Designing a nanobody against a bacterial ferredoxin

Our target is ferredoxin from Bacteriovorax stolpii, or possibly one domain of it: MKECIDNCLNCFRVCEEAVSRAIESSNINTEHVKLLQACATICMTSAEFMMIESNYHYDTCGLCAKICRACAKDCENGSEAWMQECYEACTKCAYSCEGMSKMGH

Our starting nanobody, numbered sequentially along the chain rather than by an antibody scheme, is: QVKLQESGGGLVQPGESLTLSCAVSVRGFSTYGLGWYRQAPGKQREMVASISSKGRTVYLDSVKGRFTVSRDNTKNTVKLQMNSLKPEDTAIYYCNAVDLDDEDAEWYWGQGTQVTVSS

A model of the two together, with the target as the first chain:
Amino acid sequence: MKECIDNCLNCFRVCEEAVSRAIESSNINTEHVKLLQACATICMTSAEFMMIESNYHYDTCGLCAKICRACAKDCENGSEAWMQECYEACTKCAYSCEGMSKMGH
Amino acid sequence: QVKLQESGGGLVQPGESLTLSCAVSVRGFSTYGLGWYRQAPGKQREMVASISSKGRTVYLDSVKGRFTVSRDNTKNTVKLQMNSLKPEDTAIYYCNAVDLDDEDAEWYWGQGTQVTVSS
């Protein structure tokens, strides 16, 4: 559980930083920004539920895995460093959260 | 339905190598993300390596430089080359697959193959 919490907290930070970078672009992709923010929100929520040992963390981790997978896909082809960091953080988080969601079902 | 079958597990000595292989029975294999997980007794299942539909890899920090994941889209296989094996690498290794082009896609898992590194 501790590793999944750490991945979610790291992914939360990376996605919020990515929002900051994405809104500074001269040609803002609003759907990408919305997805980054959704990913940050679910990652922080999932980490909190795991920290307090809420049984709802199985469900939030399942949703987190889905959203992080979509977010990683949006970042995969980016050449900028912040998009590459986002891809790696979201991929790690998606895979760890998928494993965590399976423990509840 | 997607079916996965791992092979290549076994008992080895520390410092030795193993190659795991996973055959994935699916149409449209090239759009799938593939990965390897491991689970030791009494521990949580952890990601070891992943490879995207475009060949981009991500590794667990403790295996970087020792493990290499690869895919063969003509044979519908994903492999995990494990070098410099340590006793702490002992686990059941699972492959998985998910259609990266479908955000609602389920994750599919194999049955697992045992890797044991004796001390």
């Amino acid at each position: 559980m501790k590793e999944c919490i750490d991945n979610c907290l790291n992914c939360f930070r990376v996605c919020e930083e990515a929002v900051s970078r994405a809104i500074e672009s001269s040609n803002i992709n609003t759907e990408h920004v919305k997805l980054l923010q959704a990913c940050a929100t679910i990652c922080m929520t999932s980490a909190e539920f795991m920290m307090i040992e809420s049984n709802y963390h199985y469900d939030t981790c399942g949703l987190c895995a889905k959203i992080c997978r979509a977010c990683a896909k949006d970042c995969e082809n980016g050449s900028e460093a912040w998009m590459q960091e986002c891809y790696e953080a979201c991929t790690k988080c998606a895979y760890s959260c998928e494993g965590m969601s399976k423990m509840g079902h | 339905q997607v079916k996965l079958q791992e092979s290549g597990g076994g008992l080895v000595q520390p410092g030795e190598s193993l190659t795991l292989s996973c055959a994935v029975s699916v149409r449209g294999f090239s759009t799938y993300g593939l990965g390897w997980y491991r689970q030791a007794p009494g521990k949580q299942r952890e990601m070891v390596a992943s490879i995207s539909s475009k060949g981009r890899t991500v590794y667990l920090d403790s295996v970087k430089g020792r493990f290499t994941v690869s895919r063969d889209n003509t044979k519908n296989t994903v492999k995990l080359q494990m070098n410099s094996l340590k006793p702490e690498d002992t686990a059941i290794y699972y492959c998985n697959a998910v259609d990266l082009d479908d955000e609602d896609a389920e994750w599919y898992w194999g049955q697992g193959t045992q890797v044991t590194v004796s001390s």

Every structure and outcome here reflects how a computer model sees the interface, and none comes from an experiment.

Step 1. We begin in CDR3 with Ala105Gly, which is predicted to be neutral. Alanine hydrogen-bonds to target Arg69 through its backbone, and glycine does the same, so the methyl group appears dispensable. The starting design remains the current lead.

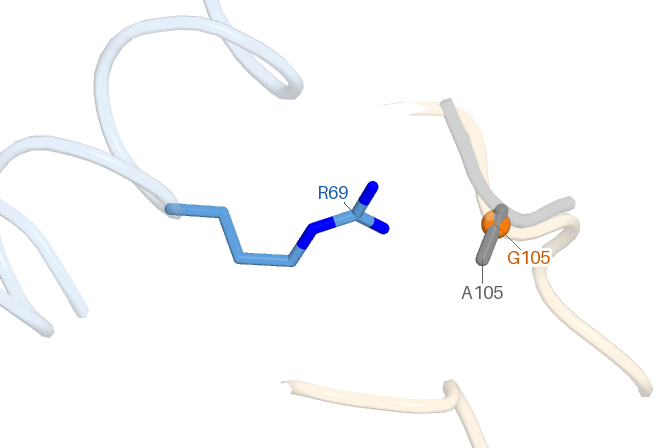
Ala105Gly beside target Arg69, with the old side chain in gray, the new one in orange and target residues in blue. These views use one predicted model apiece and draw its polar contacts as dashes; the discussion ignores those that don't recur across predictions.

Step 2. Next come Ser52Asp and Arg56Gly in CDR2, with Trp107Tyr in CDR3. The combination is predicted to be strongly deleterious. In the lead, Ser52 hydrogen-bonds to target Glu76; Arg56 bonds to the target's Glu76 backbone and Gln84 while resting on its Tyr87; and Trp107 covers target Tyr95 and Glu98, bonding to the latter. The variant cannot be placed reliably. An aspartate facing a glutamate, or the loss of the arginine, could be costly, but we cannot separate the causes. We keep the lead.

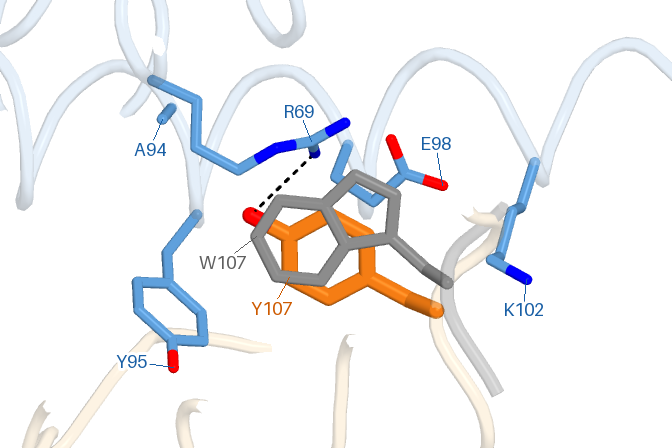
Trp107Tyr with target Arg69, Ala94, Tyr95, Glu98 and Lys102.

Step 3. Asp101Ser and Asp104Asn remove two CDR3 charges, and the predicted effect is neutral. The aspartates form salt bridges with target Lys73 and Lys66, respectively, whereas serine only grazes Lys73 and asparagine grazes target Arg69. Such bridges may be worth little because water competes well for charged groups at a protein surface. The lead is unchanged.

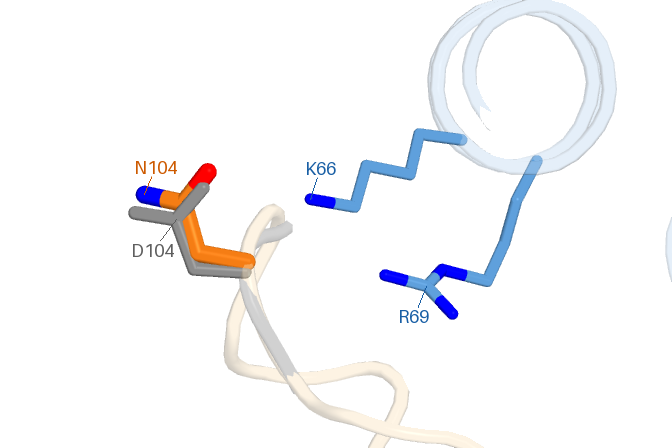
Asp104Asn with target Lys66 and Arg69.

Step 4. Asn96Ile with Trp107Ala, both in CDR3, is predicted to be deleterious. Isoleucine sits against target Tyr95, which asparagine scarcely reaches. Alanine still touches target Glu98, but lacks the tryptophan's hydrogen bond and its contact with Tyr95. The binder's Lys54 also loses its bond to target Asn77, and Leu100 and Glu103 lose contacts with target Arg69. The missing ring is a plausible cause, though not an isolated one. We discard both mutations.

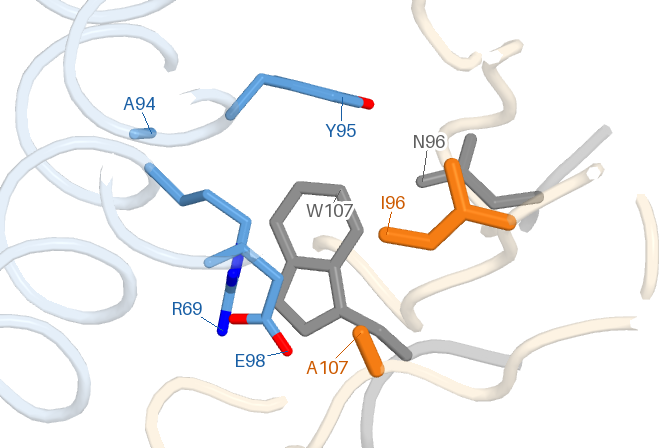
Trp107Ala and Asn96Ile with target Arg69, Ala94, Tyr95 and Glu98.

Step 5. For Lys54Met in CDR2, together with Leu100Trp and Asp101Gln in CDR3, the prediction is neutral. Methionine gives up lysine's hydrogen bond to target Asn77 and just brushes target Glu76. Tryptophan keeps leucine's contact with target Arg69 and reaches Ala72, but the backbone bond to target Lys73 goes, as does the salt bridge from binder position 101. Added bulk may simply offset the lost polar contacts. The lead stays.

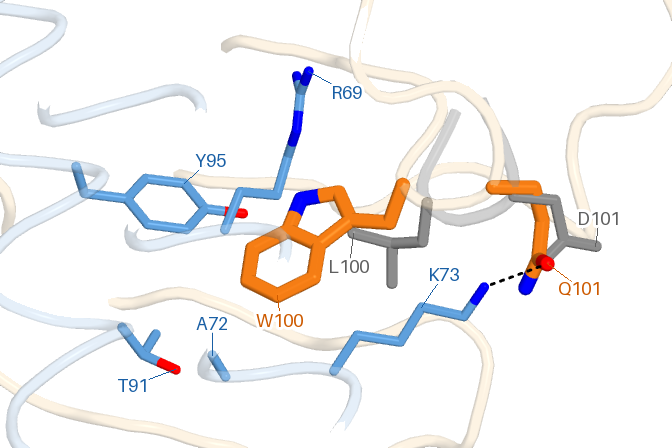
Leu100Trp and Asp101Gln with target Arg69, Ala72, Lys73, Thr91 and Tyr95.

Step 6. Gly35Val in CDR1, plus Ser50Ala and Lys54Phe in CDR2, is predicted to be neutral. Valine meets target Tyr95 more fully than glycine, and alanine rests on that ring as serine does. Phenylalanine trades the bond to target Asn77 for contact with Glu76. In the framework, Tyr37 and Gln44 pick up target Gly99 and Met100. More nonpolar contact does not automatically help, and we carry nothing forward.

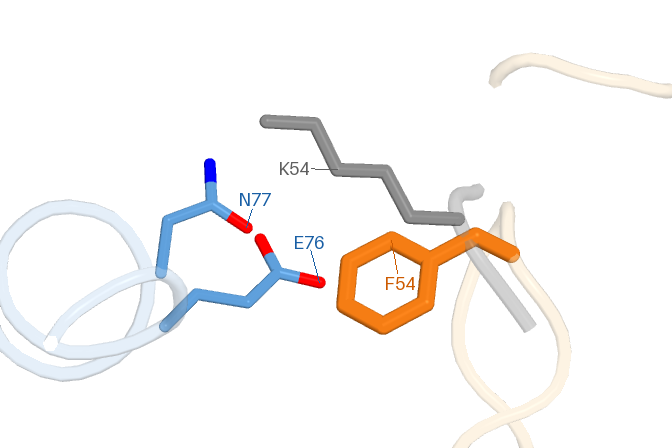
Lys54Phe with target Glu76 and Asn77.

Step 7. Now we make Asn96Gly, Asp101Ile and Asp102Ala in CDR3, a set predicted to be severely deleterious. The model finds no convincing arrangement for the complex. In the lead, Asn96 and Asp102 only skim target Tyr95 and Arg69, and Asp101 makes the bridge to target Lys73 that we have already seen is expendable. These contacts explain little; perhaps the mutations disturb the loop's own shape. We return to the lead.

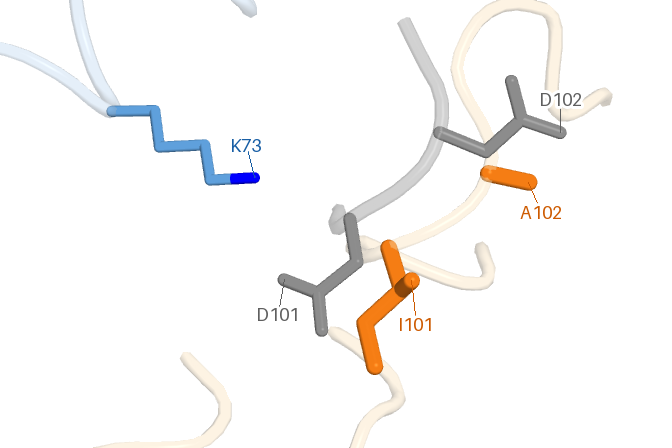
Asp102Ala and Asp101Ile with target Lys73.

Step 8. Ser52Asn, alone in CDR2, comes out neutral in the prediction. Serine hydrogen-bonds to target Glu76, while the longer asparagine bonds to target Tyr87. It looks like an even exchange between uncharged polar side chains, and Ser52 stays.

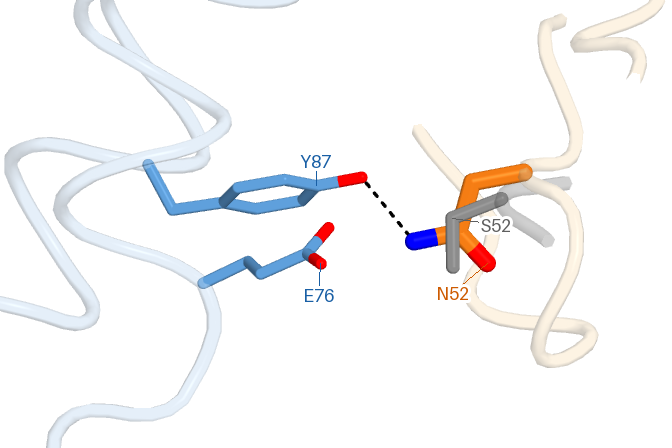
Ser52Asn with target Glu76 and Tyr87.

Step 9. Back in CDR3, Asp104Tyr is predicted to be neutral. The salt bridge to target Lys66 disappears, the tyrosine makes only glancing contact with target Arg69, and binder Gln44 gains contact with target Met100. As in step 3, position 104 seems not to need its charge. We still hold the starting design.

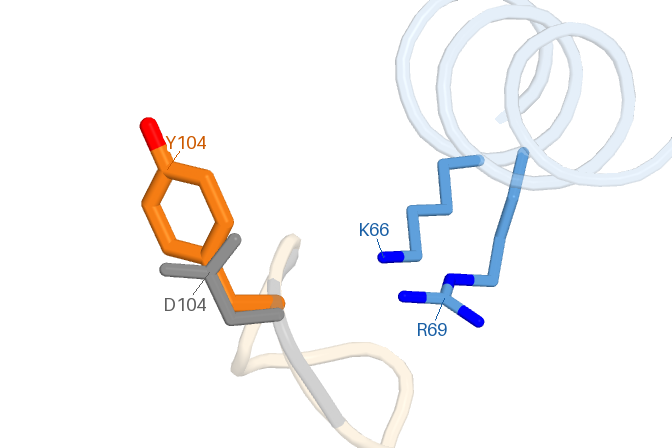
Asp104Tyr with target Lys66 and Arg69.

Step 10. Val58Leu in CDR2 joins Asn96Asp and Leu100Thr in CDR3, and their predicted net effect is neutral. Leucine keeps valine's contacts with target Thr91 and Lys92 but exchanges Tyr87 for Glu88. Aspartate gains a hydrogen bond to target Tyr95. Threonine preserves the backbone bond to target Lys73 and releases Arg69. Meanwhile, binder Asp61 loses its bridge to target Lys92, and Trp107 its bond to target Glu98. Gains and losses may cancel, and the lead stands.

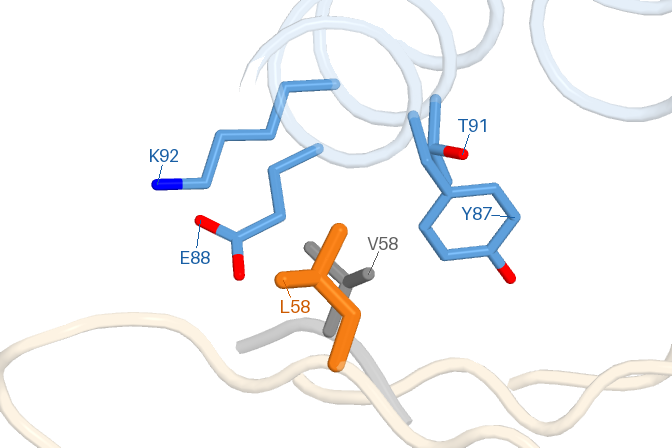
Val58Leu with target Tyr87, Glu88, Thr91 and Lys92.

Step 11. Leu100Gln, in CDR3, is predicted to be beneficial. Glutamine retains the backbone hydrogen bond to target Lys73 without leaning on Arg69 as leucine does. The binder's neighboring Asp99 now bonds to that arginine through its backbone, although Trp107 loses its bond to target Glu98. A polar side chain may suit these charged surroundings and let the loop settle differently, though polarity alone brings no net gain with threonine in step 10's combination. This variant becomes the current lead.

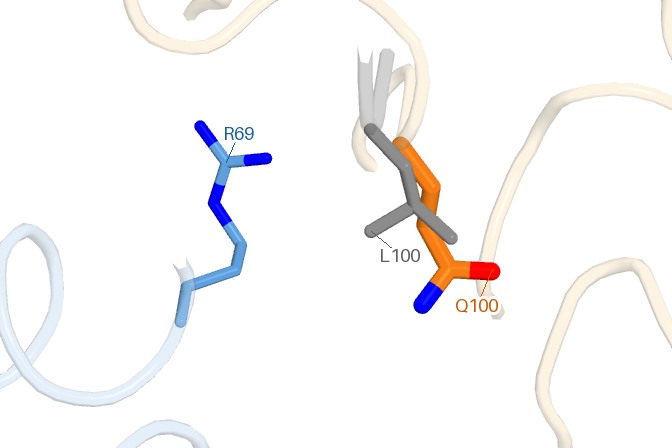
Leu100Gln beside target Arg69.

Step 12. We try Lys54Arg in CDR2 with Glu103Gly and Ala105Met in CDR3. Together they are predicted to be strongly deleterious. Arginine keeps the bond to target Asn77 and adds contact with Glu76, while methionine spreads over target Lys66 and Arg69, which alanine hardly reaches. But glycine loses Glu103's backbone bond to Arg69, as do binder Asp99 and Asp102, and Asp104 parts from target Lys66. Extra flexibility or bulk may unseat the loop. We stay with the Gln100 design.

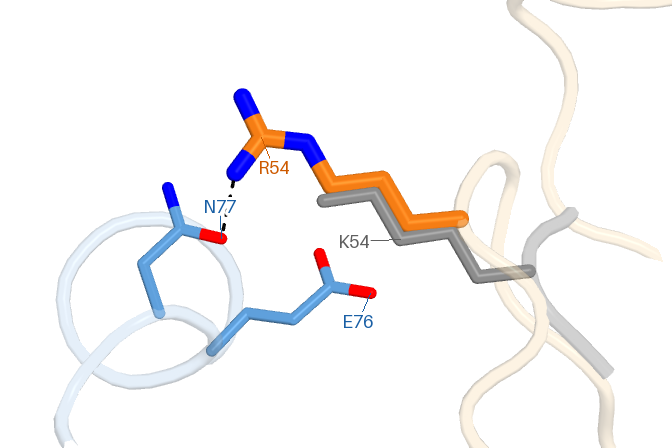
Lys54Arg with target Glu76 and Asn77.

Step 13. On its own, the CDR3 mutation Trp107Phe is predicted to be deleterious. Phenylalanine touches the same target residues as tryptophan: Arg69, Tyr95 and Glu98. Around it, however, the backbones of binder Asp99 and Asp102 let go of Arg69, Ala105 bonds there instead, and framework Trp109 loses its bond to target Glu98. The larger ring may help hold the loop in position, so we keep it.

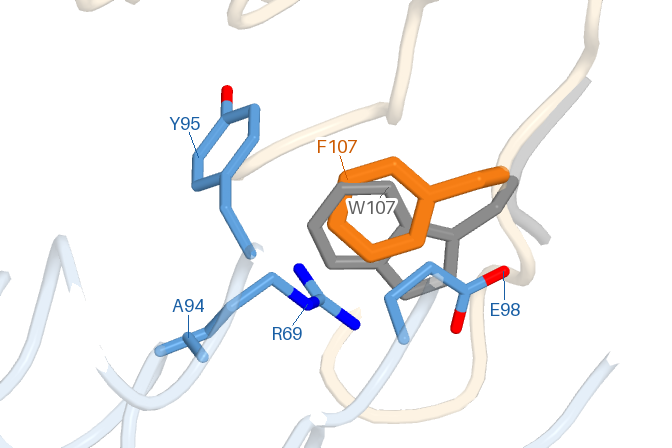
Trp107Phe with target Arg69, Ala94, Tyr95 and Glu98.

Step 14. At the same position we test Trp107Tyr, and the prediction is deleterious. Tyrosine also meets target Arg69, Tyr95 and Glu98, and again the backbone bonds to Arg69 pass from binder Asp99 and Asp102 to Ala105. A hydroxyl does not rescue the smaller ring, which suggests that tryptophan's size and shape matter. The lead is retained.

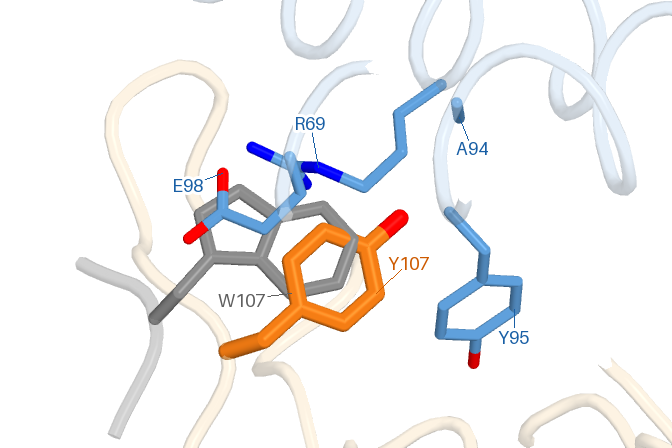
Trp107Tyr with target Arg69, Ala94, Tyr95 and Glu98.

Step 15. Gln100Asp, Glu103Asp and Ala105Gly, all in CDR3, are jointly predicted to be beneficial. Asp100 gives up glutamine's backbone bond to target Lys73 and lies loosely by Lys73 and Arg69. Asp103 replaces a backbone bond to Arg69 with a salt bridge to Lys73, and glycine, like alanine, only brushes Arg69. Short acidic side chains plausibly suit this basic patch, but no single mutation can claim the gain. All three enter the current lead.

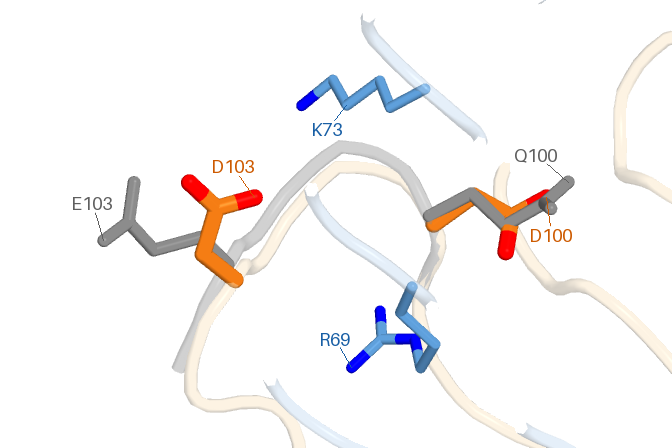
Glu103Asp and Gln100Asp with target Arg69 and Lys73.

Step 16. Moving to CDR2, Val58Lys with Tyr59Asp is predicted to be highly deleterious. In the lead, valine rests against target Glu88, Thr91 and Lys92, and the backbone of Tyr59 bonds to Lys92. The variant has no trustworthy placement. The new lysine might repel target Lys92, or losing the tyrosine might unsettle the binder's fold. Neither mutation is kept.

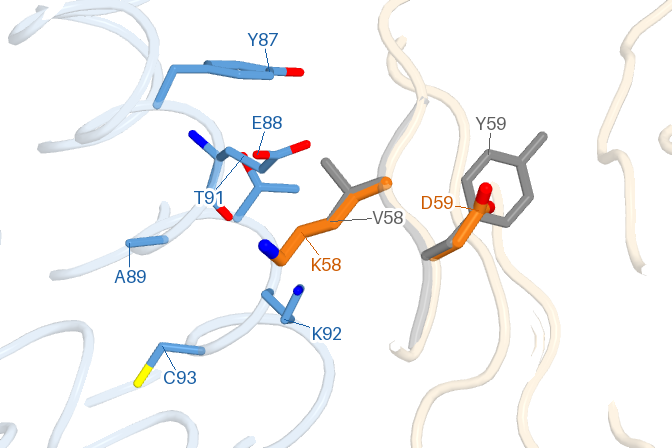
Val58Lys and Tyr59Asp, laid onto the earlier design's pose, with target Tyr87, Glu88, Ala89, Thr91, Lys92 and Cys93.

Step 17. With Lys54Arg in CDR2, and Gly105Tyr and Trp107Lys in CDR3, the predicted outcome is strongly deleterious. Arginine firms up a faint contact with target Asn77 into a hydrogen bond, tyrosine leans on target Arg69, and lysine forms a salt bridge with target Glu98. Yet the tryptophan's broad contact is gone and the binder shifts: framework Tyr37 loses its bond to the target's Tyr95 backbone, and Gln44 leaves target Met1 and Met100. A charge pair probably cannot replace the ring, though the other mutations may contribute. The lead holds.

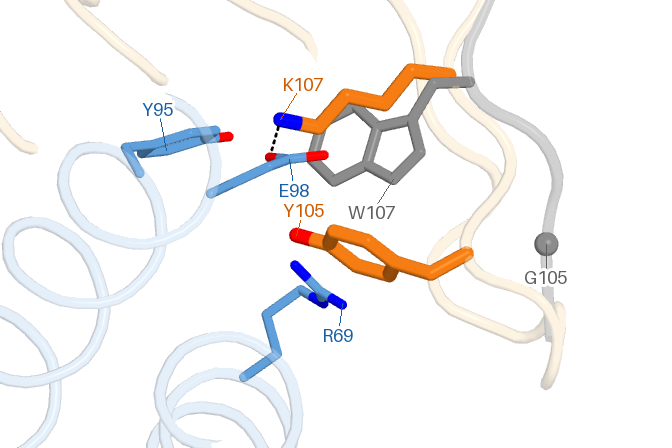
Trp107Lys and Gly105Tyr with target Arg69, Tyr95 and Glu98, the old binder laid onto the new pose.

Step 18. The CDR2 pair Arg56Leu and Val58Asn is predicted to be beneficial. Leucine forfeits arginine's hydrogen bonds to target Glu76 and Gln84, but lies across target Tyr87, Glu88 and Thr91. Asparagine keeps only Lys92 of valine's target partners. In the framework, Gln44 now bonds to target His57, and Asp61 leaves target Lys92 for a backbone bond to target Glu3, despite their like charges. Leucine may make a better nonpolar fit on this helix, but the credit belongs to the pair. We adopt both as the current lead.

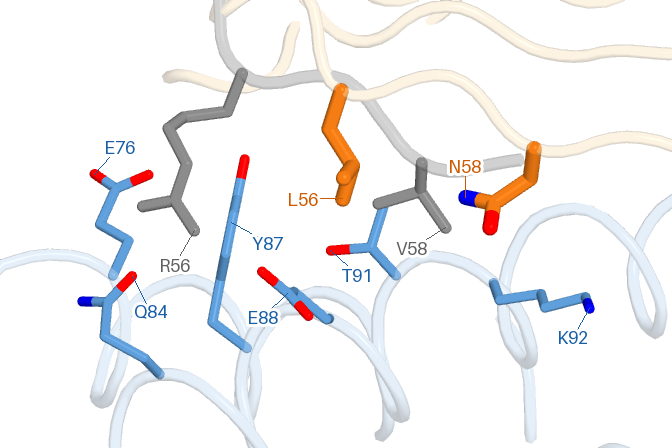
Arg56Leu and Val58Asn with target Glu76, Gln84, Tyr87, Glu88, Thr91 and Lys92.

Step 19. Asn96Asp, alone in CDR3, is predicted to be strongly deleterious. Asparagine only grazes target Glu98, whereas aspartate contacts and hydrogen-bonds to target Tyr95. Other contacts rearrange: binder Leu34 loses its backbone bond to Tyr95, Tyr37 leaves target Gly99, and Gln44 swaps target His57 for Met1. A negative charge near target Glu98 may be unfavorable, but the same mutation belongs to step 10's neutral set, so any penalty seems to depend on context. We keep Asn96.

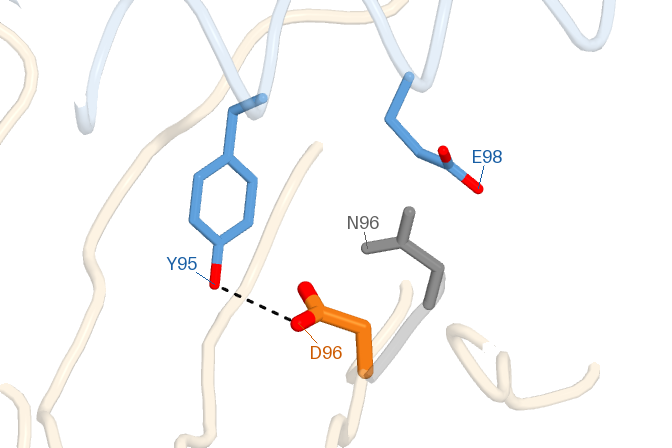
Asn96Asp with target Tyr95 and Glu98.

The best design is therefore the one from step 18. It differs from the start by Arg56Leu, Val58Asn, Leu100Asp, Glu103Asp and Ala105Gly, and is predicted to be far better, with a confidently modelled interface.

Its sequence is: QVKLQESGGGLVQPGESLTLSCAVSVRGFSTYGLGWYRQAPGKQREMVASISSKGLTNYLDSVKGRFTVSRDNTKNTVKLQMNSLKPEDTAIYYCNAVDDDDDDGEWYWGQGTQVTVSS

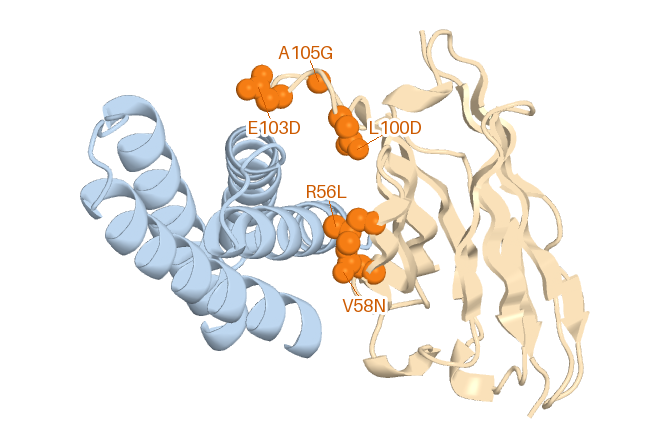
The final complex, with the target in pale blue, the binder in pale orange and side chains that differ from the start as orange spheres.

So what does this target want? The predictions favor a binder that surrounds target Tyr95, here with the Leu34 backbone, Tyr37, Met47, Ser50 and Trp107. The clearest preference is for tryptophan at 107, spanning target Arg69, Ala94, Tyr95 and Glu98; even other aromatic rings fare worse. Framework Gln44 and Trp109 extend the modelled interface, though their side chains remain untested.

Facing target Arg69 and Lys73, the predictions favor a polar, acidic CDR3, with glutamine or aspartate at 100, aspartate at 103 and a small residue at 105. Its final hydrogen bonds come from the backbone: Asp99, Asp102 and Gly105 to Arg69, and Asp101 to Lys73. Even Asp103 ends up against target Ala70 rather than in its salt bridge, so loop shape probably matters more than any particular charge pair. In CDR2, nonpolar Leu56 over target Tyr87, Glu88 and Thr91 is favored together with uncharged Asn58 by target Lys92. Binder positions 54, 101 and 104 tolerate varied side chains without predicted gain.

The predictions argue against replacing Trp107 or putting an acid at 96 in this design. Bulky residues at 105 and new charges at 58 and 59 also look risky, although that evidence comes only from combined mutations.